# Building a minibinder along an exposed strand and helix of a bacterial ACT domain-containing protein

This site asks a binder to do two jobs at once. One face of the target is a strand whose backbone can pair with a partner strand. Beside it, a helix offers small hydrophobic side chains next to polar groups. Charges of both signs sit around the edges, so a side chain that suits one spot may be repelled a few residues away.

The target is an ACT domain-containing protein from Bacteria, and the sequence used may be one domain of it. The binder is an 86-residue minibinder.

Target sequence: MTEPNNPHWVFRAHVVDRAGALTSIASAFSNEGISIDTVVGHGSEQRAGVDGSVVLTFCCSEAEKDVMVRKVKRLSKVRSLQEHPYDSQKLRKAAVVRTTRRLRPRDVAGEEAFLTCEQVDEDRTRGWTYLLAGSPSELDQVLSRLGQESIVTDMVYSIVGL

Starting binder sequence: SRSFTLSLTIEYENDNVRIIANALYDFEDGSLELFIYVIPKHKFDKDYQVRIMELADKLFDDIQDLLESDEDVSEDDLKEIVRKYS

The two are predicted to dock like this:
Amino acid sequence: MTEPNNPHWVFRAHVVDRAGALTSIASAFSNEGISIDTVVGHGSEQRAGVDGSVVLTFCCSEAEKDVMVRKVKRLSKVRSLQEHPYDSQKLRKAAVVRTTRRLRPRDVAGEEAFLTCEQVDEDRTRGWTYLLAGSPSELDQVLSRLGQESIVTDMVYSIVGL
Amino acid sequence: SRSFTLSLTIEYENDNVRIIANALYDFEDGSLELFIYVIPKHKFDKDYQVRIMELADKLFDDIQDLLESDEDVSEDDLKEIVRKYS
């Protein structure tokens, strides 16, 4: 499809005025015609030095990403911004997933074979719950495969890095 | 030495988006961590993604305000926040 090989990026923004921060960032992306794939927002008032953060994923050319770095850094609510290619070795993705059946080792095998998989709950009504962790690219590949088989019914995740 | 309550998960969902809020409260220091996940169900046009993030910001604000000002938060209080934006 058009742009199937556009690079995938992660932005990690530190925000000092969390109110309206997601809206401010989304407006900058929309003005450049770039769709955001996912967003995770975080807020804490009791931890020193952390007012809030926003992690976004999106696909666009490197030139477009460089424009977005500049625009997001200048937003009044953004104190700092870290950018990564989605396949950066500095990133990890952790997902809590709900499944329709117990996962087997081959279900979570990636090309690099270093996803961690831990069953963290089992409930007769909701099924099984797993914590999966690994590189964002490899975890996505596994979750896409499981999703095509209708095994994953629910998921939340975070992407972390320095 | 170990009183810790991992607290609440709140979901808002329509045909276009799923928004999940997780709240973590630490009884030892009184800190509140609130995470909000915005999961589009399809690629948004530029106007719609702004409206979705406005909704997410408003949900975040209301949940945070409720949790910080009322220790007797119930599941019904959280569902009412969700219904406000439905």
């Amino acid at each position: 499809m058009t742009e199937p090989n556009n690079p995938h990026w992660v932005f990690r923004a530190h925000v000092v005025d969390r109110a309206g921060a997601l809206t401010s960032i989304a407006s900058a992306f929309s003005n450049e015609g770039i769709s955001i794939d996912t967003v995770v927002g975080h807020g804490s008032e009791q931890r020193a030095g952390v007012d809030g953060s926003v992690v976004l994923t999106f696909c666009c050319s490197e030139a477009e990403k460089d424009v977005m770095v500049r625009k997001v850094k200048r937003l009044s609510k953004v104190r700092s911004l870290q950018e990564h290619p989605y396949d950066s070795q500095k990133l990890r993705k952790a997902a809590v997933v709900r499944t329709t059946r117990r996962l087997r080792p081959r279900d979570v095998a990636g090309e690099e074979a270093f996803l961690t998989c831990e069953q963290v709950d089992e409930d007769r009504t909701r099924g099984w719950t797993y914590l999966l962790a690994g590189s964002p690219s490899e975890l996505d590949q596994v979750l896409s495969r499981l999703g095509q088989e209708s095994i994953v019914t629910d998921m939340v995740y975070s992407i972390v890095g320095l | 030495s170990r009183s810790f309550t991992l607290s609440l998960t709140i979901e808002y969902e329509n045909d276009n988006v799923r928004i999940i809020a997780n709240a973590l409260y630490d009884f030892e220091d009184g800190s509140l961590e609130l995470f909000i996940y915005v999961i589009p169900k399809h690629k948004f046009d530029k106007d719609y993604q702004v409206r979705i993030m406005e909704l997410a910001d408003k949900l975040f604000d209301d949940i945070q305000d409720l949790l910080e000002s009322d220790e007797d938060v119930s599941e019904d209080d959280l569902k009412e926040i969700v219904r406000k934006y439905s």

In the starting model, the binder's strand 3 (residues 31 to 40) runs along target residues Asp37 to Gln46, and its helix 1 lies over target residues Gly20 to Ser30. Both partners have an arginine at position 18, so each is named by its owner below.

Structures and binding outcomes alike are computed predictions; nothing here has been measured. Each trial is compared with the parent sequence, the best design so far. Substitutions carry forward only if predicted binding improves; otherwise the next trial returns to the same parent.

## Trial 1: Y37Q and E68R

Versus the parent sequence, the Y37Q and E68R variant is probably the stronger binder, and it becomes the new parent. On strand 3, Tyr37 packs on target Val40, Val156 and Tyr157; Gln37 keeps Val40 and Tyr157 and hydrogen-bonds to the backbone of Ser158. On helix 1, Glu68 sits near target Glu45, a like charge, whereas Arg68 forms a salt bridge with it. That charge reversal plausibly helps, though the trial does not separate the two changes.

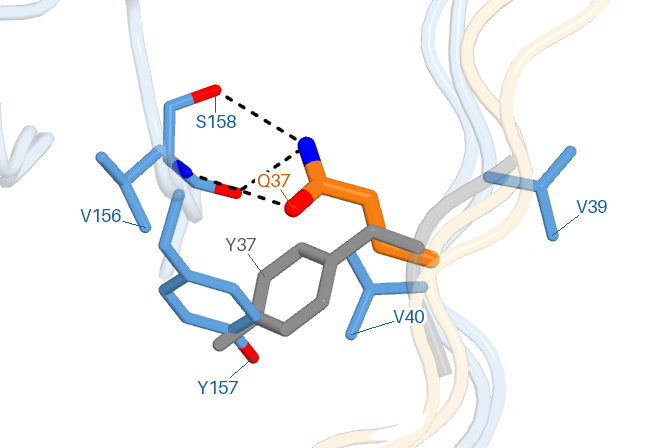
Close-up of Y37Q, with the old side chain gray, the new one orange and target residues Val40, Val156, Tyr157 and Ser158 among those in blue. In every panel, a dashed line is a polar contact in that particular model; only those that persist from model to model count as bonds in the text.

## Trial 2: E33D, D57H and R68P

If E33D, D57H and R68P are made together, binding to the target is likely to be far poorer. In the parent, Glu33 hydrogen-bonds to target His42 and Ser44, Asp57 hydrogen-bonds to Thr23 and to the backbone of Leu22 and Thr23, and Arg68 pairs with Glu45. The variant has no reliable modelled placement, so its new contacts cannot be read. Proline fits poorly within a helix, which may contribute.

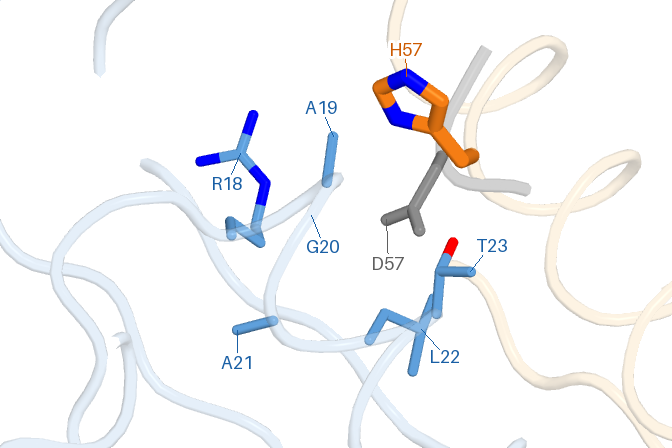
Close-up of D57H beside target residues Gly20, Leu22 and Thr23.

## Trial 3: E33L and R68N

Model output for E33L with R68N: strongly impaired binding to the target. Leu33 loses the hydrogen bonds to His42 and Ser44 and only grazes Glu45. Asn68 loses the salt bridge to Glu45 and makes slight contact with Gln46. Leucine's side chain cannot hydrogen-bond and asparagine carries no charge, so neither can replace what was there; their separate shares are unknown.

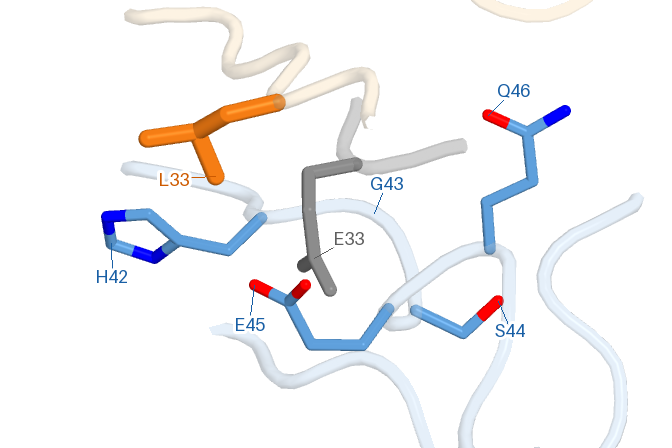
Close-up of E33L beside target residues His42, Ser44 and Glu45.

## Trial 4: F35N, M53L and F60Y

Under F35N, M53L and F60Y, the predicted affinity of this binder moves sharply downward. Leu53 keeps Met53's packing on target Leu22, Ala26 and Val39. Tyr60 gives up packing on Gly41 and His42 but gains a hydrogen bond to the backbone of Gly43. Phe35 packs on His42, while Asn35 touches that area only lightly. Asparagine is smaller and not aromatic, so lost packing at 35 may contribute.

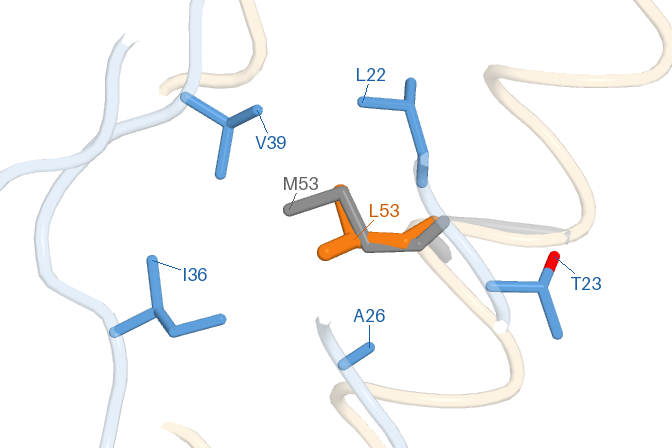
Close-up of M53L beside target residues Leu22, Ala26 and Val39.

## Trial 5: E33I and A56G

Introduced into this binder, E33I with A56G is predicted to be a severe setback for binding. Ile33 holds no steady target contact, where Glu33 hydrogen-bonds to His42 and Ser44. Gly56, on helix 1, keeps the slight contact with Leu22 that Ala56 had. The backbone pairing between binder Leu32 and target Glu45 also disappears. Isoleucine's inability to form side-chain hydrogen bonds is a likely factor, though A56G is not ruled out.

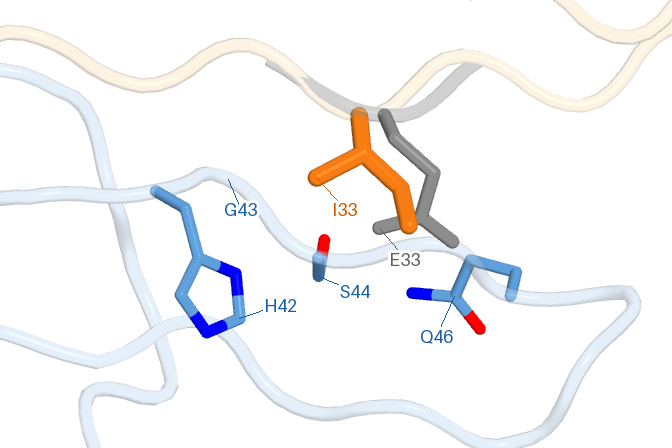
Close-up of E33I beside target residues His42, Ser44 and Gln46.

## Trial 6: N22F, F35N and D61K

In silico, N22F, F35N and D61K together should lower affinity for the target by a large margin. Asn22, on strand 2, barely reaches Tyr157, and Phe22 holds nothing steadily. Asn35 again lacks Phe35's packing on His42. On helix 1, Asp61 forms a salt bridge with the target's Arg18; Lys61 does not. Lysine shares that arginine's positive charge, so repulsion is a plausible part of the loss.

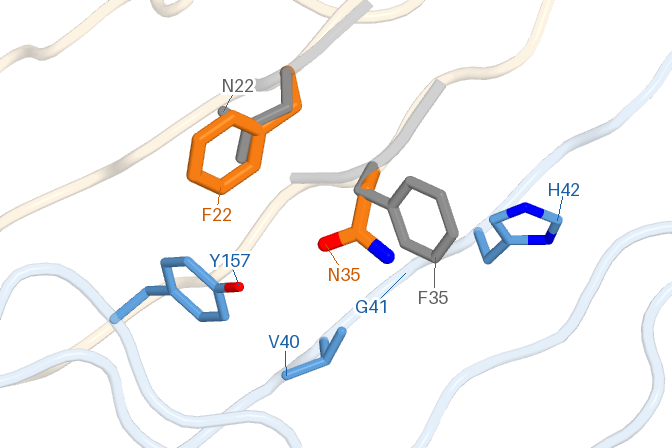
Close-up of F35N and N22F beside target residues Val40, His42 and Tyr157.

## Trial 7: R18M, Q37Y and V50N

Versus the parent sequence, the R18M, Q37Y and V50N variant is probably the far weaker binder. The binder's Arg18, on strand 2, pairs with target Asp154; Gln37 contacts Val40, Tyr157 and the backbone of Ser158; Val50, on helix 1, packs on Ala26. The variant's modelled placement is too uncertain to show what replaces these contacts. Polar Asn50 may suit the hydrophobic Ala26 surface poorly, but the trial does not isolate it.

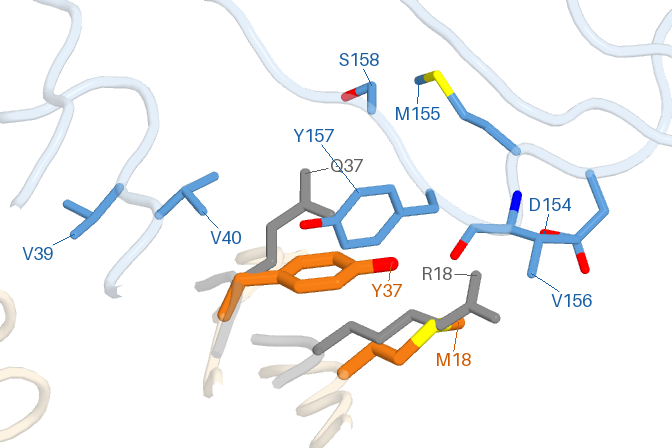
Close-up of Q37Y and R18M, laid onto the earlier design's pose, beside target residues Val40, Asp154 and Tyr157.

## Trial 8: N22V, Q37M and Q49F

If N22V, Q37M and Q49F are made, binding to the target is likely to be much poorer. On helix 1, Gln49 hydrogen-bonds to Ser30 and to the backbone of Ile34 and Ile36. Phe49 instead packs on Ala26, Ile36 and Val39. Met37 packs on Tyr157 and Ser158 without Gln37's hydrogen bond, and Val22 has no steady contact. Phenylalanine's side chain cannot replace the lost hydrogen bonds, which may outweigh its added packing.

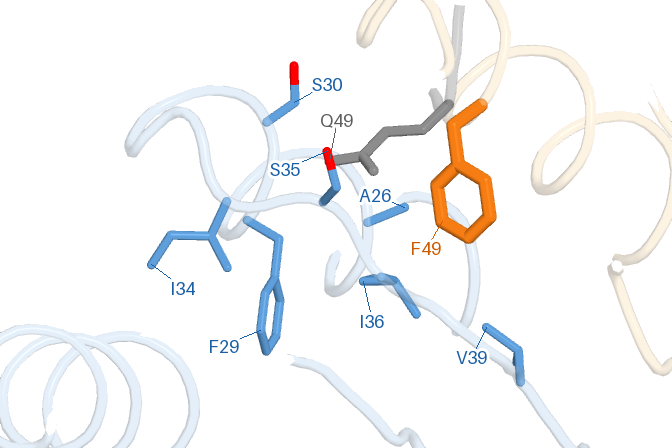
Close-up of Q49F beside target residues Ala26, Ser30, Ile34 and Ile36.

## Trial 9: L32F, I36V and F60Y

Model output for L32F, I36V and F60Y: improved binding to the target. All three carry forward. On strand 3, Phe32 keeps the backbone pairing with Glu45 and adds packing on it, while Val36 keeps Ile36's pairing and packing with Gly41. On helix 1, Tyr60 trades Phe60's packing on the target's Arg18, Gly41 and His42 for a hydrogen bond to the backbone of Gly43. Tyrosine's hydroxyl makes that bond possible, but the gain belongs to the set. It comes despite the loss of Asp61's salt bridge with the target's Arg18.

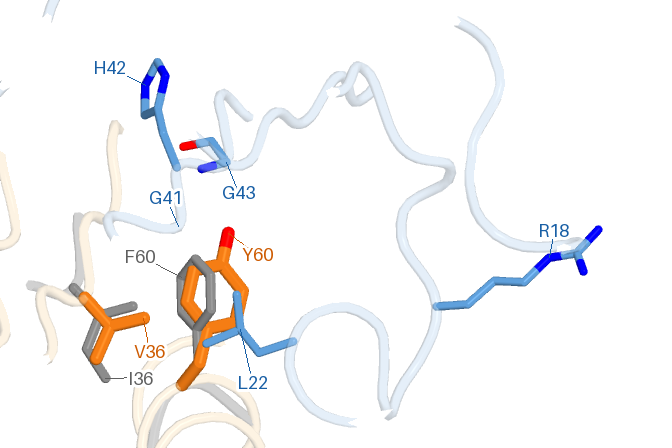
Close-up of I36V and F60Y beside target residues Gly41, His42 and Gly43.

## Trial 10: S31A and D57N

Under S31A and D57N, the predicted affinity of this binder moves downward. Ala31, at the start of strand 3, still packs on Gln46 as Ser31 does. Asn57 leaves the backbone of Leu22 and Thr23 for the target's Arg18 and the backbone of Ala19, keeping a hydrogen bond to Thr23. Asparagine is close to aspartate in size but uncharged, so the lost charge may matter.

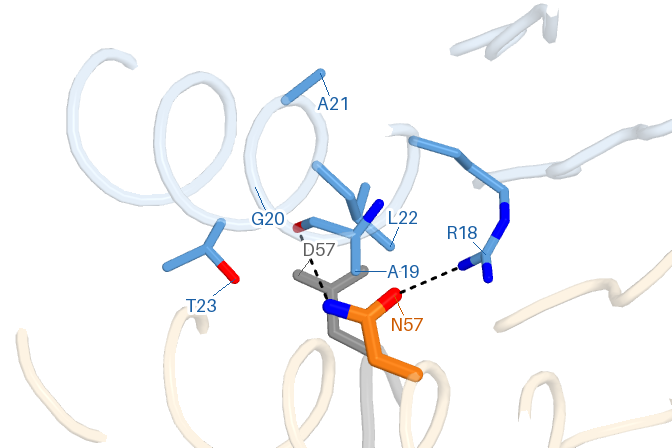
Close-up of D57N beside target residues Arg18, Ala19, Leu22 and Thr23.

## Trial 11: F32V, L34I and F35S

Introduced into this binder, F32V, L34I and F35S are together predicted to be a setback for binding. Val32 keeps the backbone pairing with Glu45 but not Phe32's packing. Ile34 keeps Leu34's backbone pairing with Gly43. Ser35 hydrogen-bonds to His42 and Tyr157, yet loses the packing on His42, and nearby Glu33 loses its hydrogen bonds. Serine's small size is a plausible weakness here.

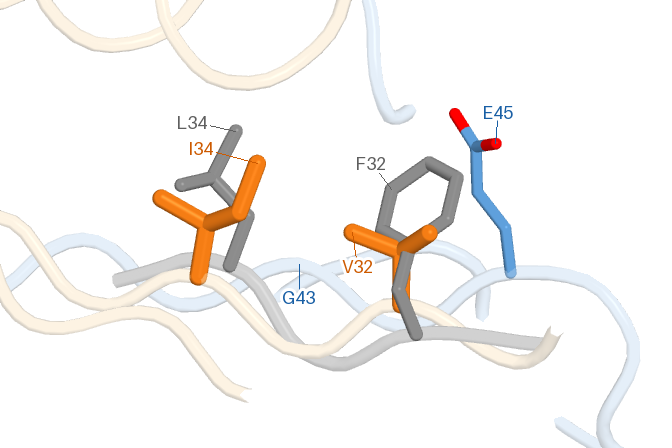
Close-up of F32V and L34I beside target residues Gly43 and Glu45.

## Trial 12: L34I and Q64R

In silico, L34I with Q64R should not appreciably alter affinity for the target, so the parent sequence stays. Ile34 retains the backbone pairing with Gly43, as expected when one aliphatic side chain replaces another. On helix 1, Gln64 barely meets Glu45, and Arg64 makes only slight contact with Ala19 and Glu45. Glu33 loses hydrogen bonds to Ser44 and Gln46, without a clear predicted cost overall.

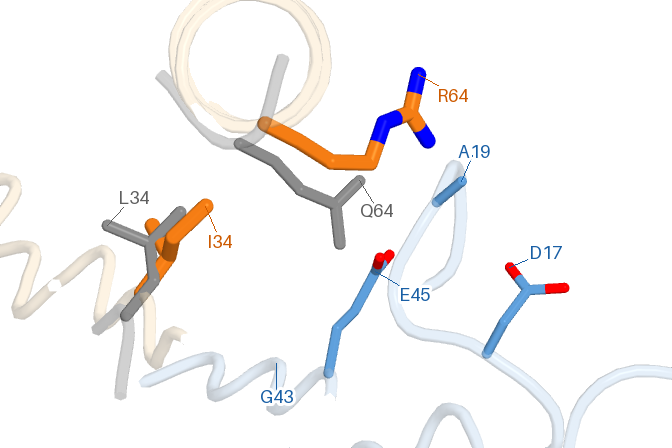
Close-up of L34I and Q64R beside target residues Ala19, Gly43 and Glu45.

## Trial 13: T5L and F35Y

Versus the parent sequence, the T5L and F35Y variant is probably an equally good binder, and it is not carried forward. Position 5, on strand 1, has no steady target contact with either residue. Tyr35 packs on His42 just as Phe35 does, consistent with both being aromatic.

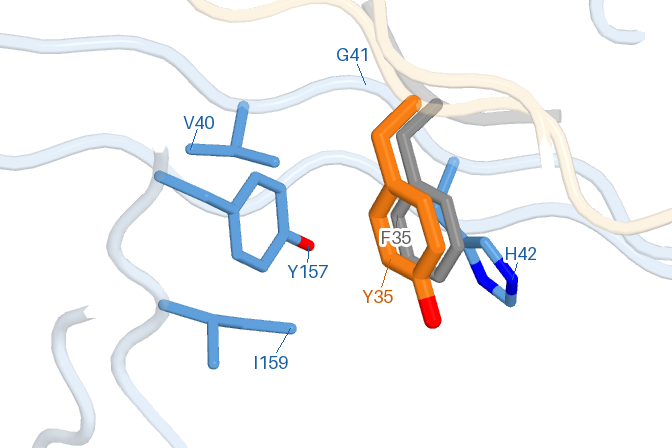
Close-up of F35Y beside target residues Val40, His42 and Tyr157.

## Trial 14: N22K, F35Y and K58E

If N22K, F35Y and K58E are made, binding to the target is likely to be poorer. Lys22 gains packing on Val156, Tyr35 keeps its place on His42, and position 58, on helix 1, touches nothing steadily before or after. These contacts do not explain the decline. Since F35Y also appears in the preceding, roughly neutral pair, N22K and K58E draw more suspicion, but neither is isolated.

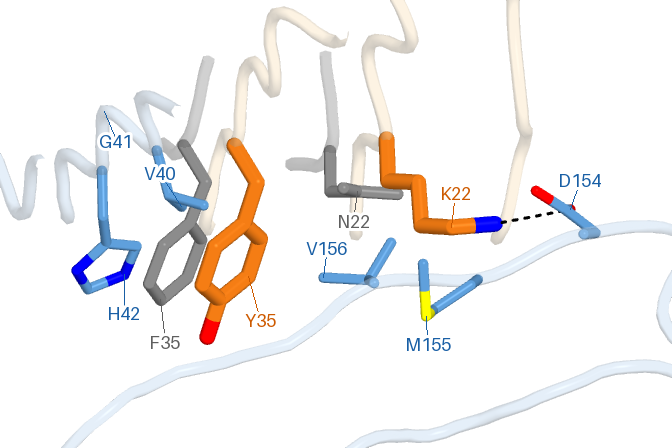
Close-up of F35Y and N22K beside target residues His42, Asp154 and Val156.

## Trial 15: R18E, E54Q and R68E

Model output for R18E, E54Q and R68E: severely impaired binding to the target. Gln54, on helix 1, keeps Glu54's backbone hydrogen bond to Thr23 and its packing there. Arg68's salt bridge with Glu45 gives way to a faint contact from Glu68. The binder's Arg18 lightly touches Asp154, Met155 and Val156; Glu18 holds nothing steadily. Both charge reversals put negative groups near negative target residues, a likely source of repulsion.

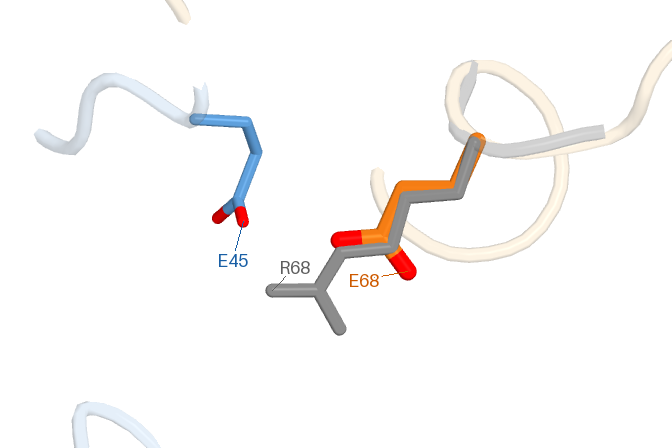
Close-up of R68E beside target residue Glu45, with the old binder laid onto the new pose.

## Trial 16: F35L and M53W

Under F35L and M53W, the predicted affinity of this binder moves sharply downward. Leu35 still packs on His42 and adds Val40. Trp53 keeps Ala26 and Val39 and reaches Ile36, but loses Met53's contact with Leu22. Tryptophan is much bulkier than methionine and may fit this helix-facing spot poorly, though the loss of an aromatic at 35 could also count.

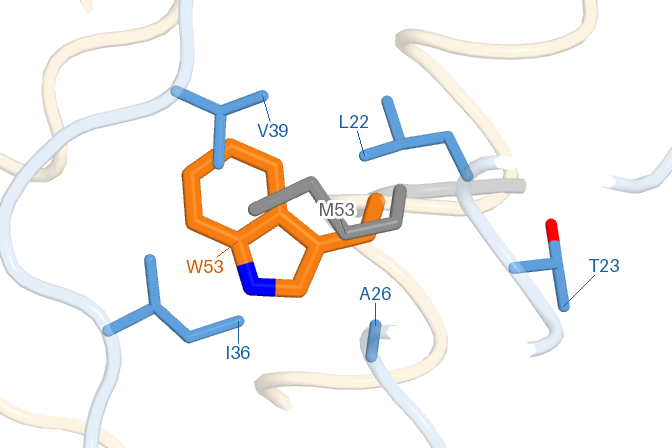
Close-up of M53W beside target residues Leu22, Ala26, Ile36 and Val39.

## Trial 17: R18I, Q37T and D57E

Introduced into this binder, R18I, Q37T and D57E are together predicted to be a setback for binding. Thr37 still packs on Val40. Glu57 keeps Asp57's contacts and adds hydrogen bonds to the backbone of Gly20 and Ala21. Ile18 loses the binder arginine's light contact with Asp154, Met155 and Val156. Isoleucine offers no charge to Asp154, a possible factor, but the contacts do not settle the cause.

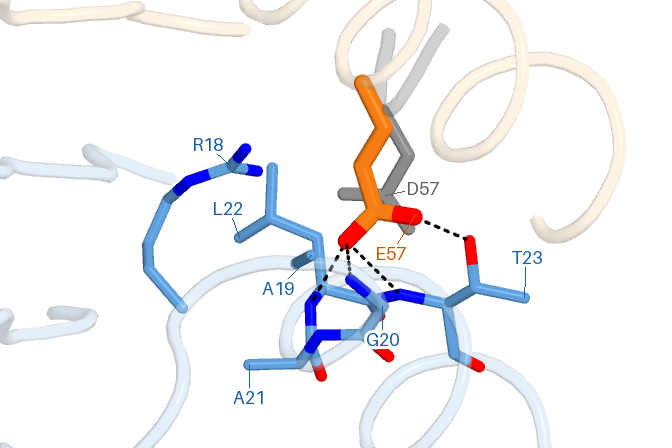
Close-up of D57E beside target residues Gly20, Ala21, Leu22 and Thr23.

## Trial 18: L34R and V36A

In silico, L34R with V36A should lower affinity for the target. The modelled pose shifts: Leu34's backbone pairing with Gly43 and Val36's with Gly41 both vanish. Arg34 only brushes Thr153 and Asp154, and Ala36 has no steady contact. The binder's first two residues move in against Glu45 and Gln46 instead. Arginine is larger than leucine and charged, which may help explain the shift.

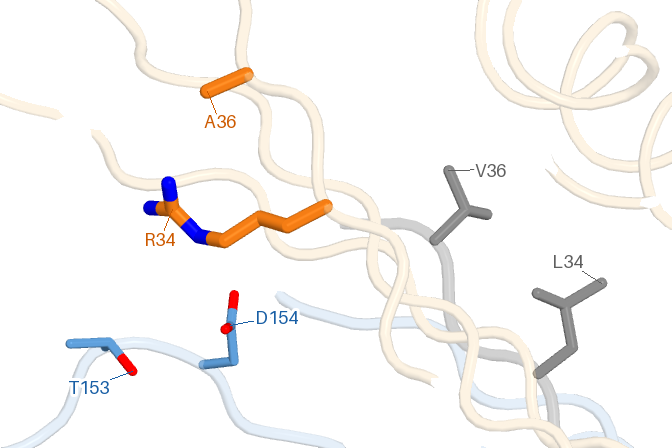
Close-up of V36A and L34R beside target residues Thr153 and Asp154, with the old binder laid onto the new pose.

## The best design

The best predicted design is the parent sequence set in trial 9. It differs from the start by L32F, I36V, Y37Q, F60Y and E68R.

Final binder sequence: SRSFTLSLTIEYENDNVRIIANALYDFEDGSFELFVQVIPKHKFDKDYQVRIMELADKLYDDIQDLLRSDEDVSEDDLKEIVRKYS

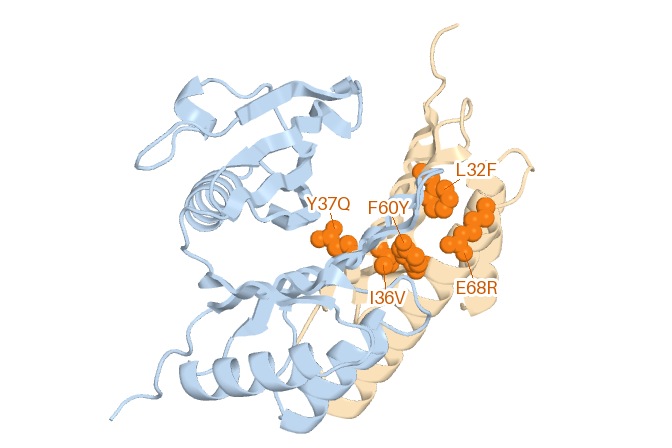
The whole final complex, with the target pale blue, the binder pale orange and the side chains that differ from the start shown as orange spheres.

## What this target wants from a binder

The predictions favor a strand that pairs its backbone with target residues Val39 to Glu45. Binder positions 32, 34, 36 and 38 carry that pairing. Leucine and isoleucine both appear workable at 34, while the set with arginine there and alanine at 36 loses the register.

Between those positions, side chains matter. Glutamate at 33 is strongly favored: aspartate, leucine and isoleucine all appear in badly losing sets. Position 35 favors an aromatic over His42, with phenylalanine and tyrosine similar; asparagine, serine and leucine occur only in losing sets. Glutamine at 37 belongs to an improved pair, but its own contribution is unproven.

On the helix, the predictions favor glutamine at 49 for hydrogen bonds near Ser30, and valine at 50 and methionine at 53 against the hydrophobic surface around Ala26. Aspartate at 57 suits the Leu22 and Thr23 backbone; asparagine, glutamate and histidine there all come in losing sets. Tyrosine at 60 can reach the Gly43 backbone, though it appears in both a losing and a winning set.

Charge needs care at the edges. Arginine at 68 suits Glu45, and a positive residue at 18 is the safer choice near Asp154. The main things to avoid are negative side chains beside those two acids, greasy replacements for hydrogen-bonding residues, and changes that disturb the paired strand. Most substitutions were tested in company, so these are preferences to test singly, not settled rules.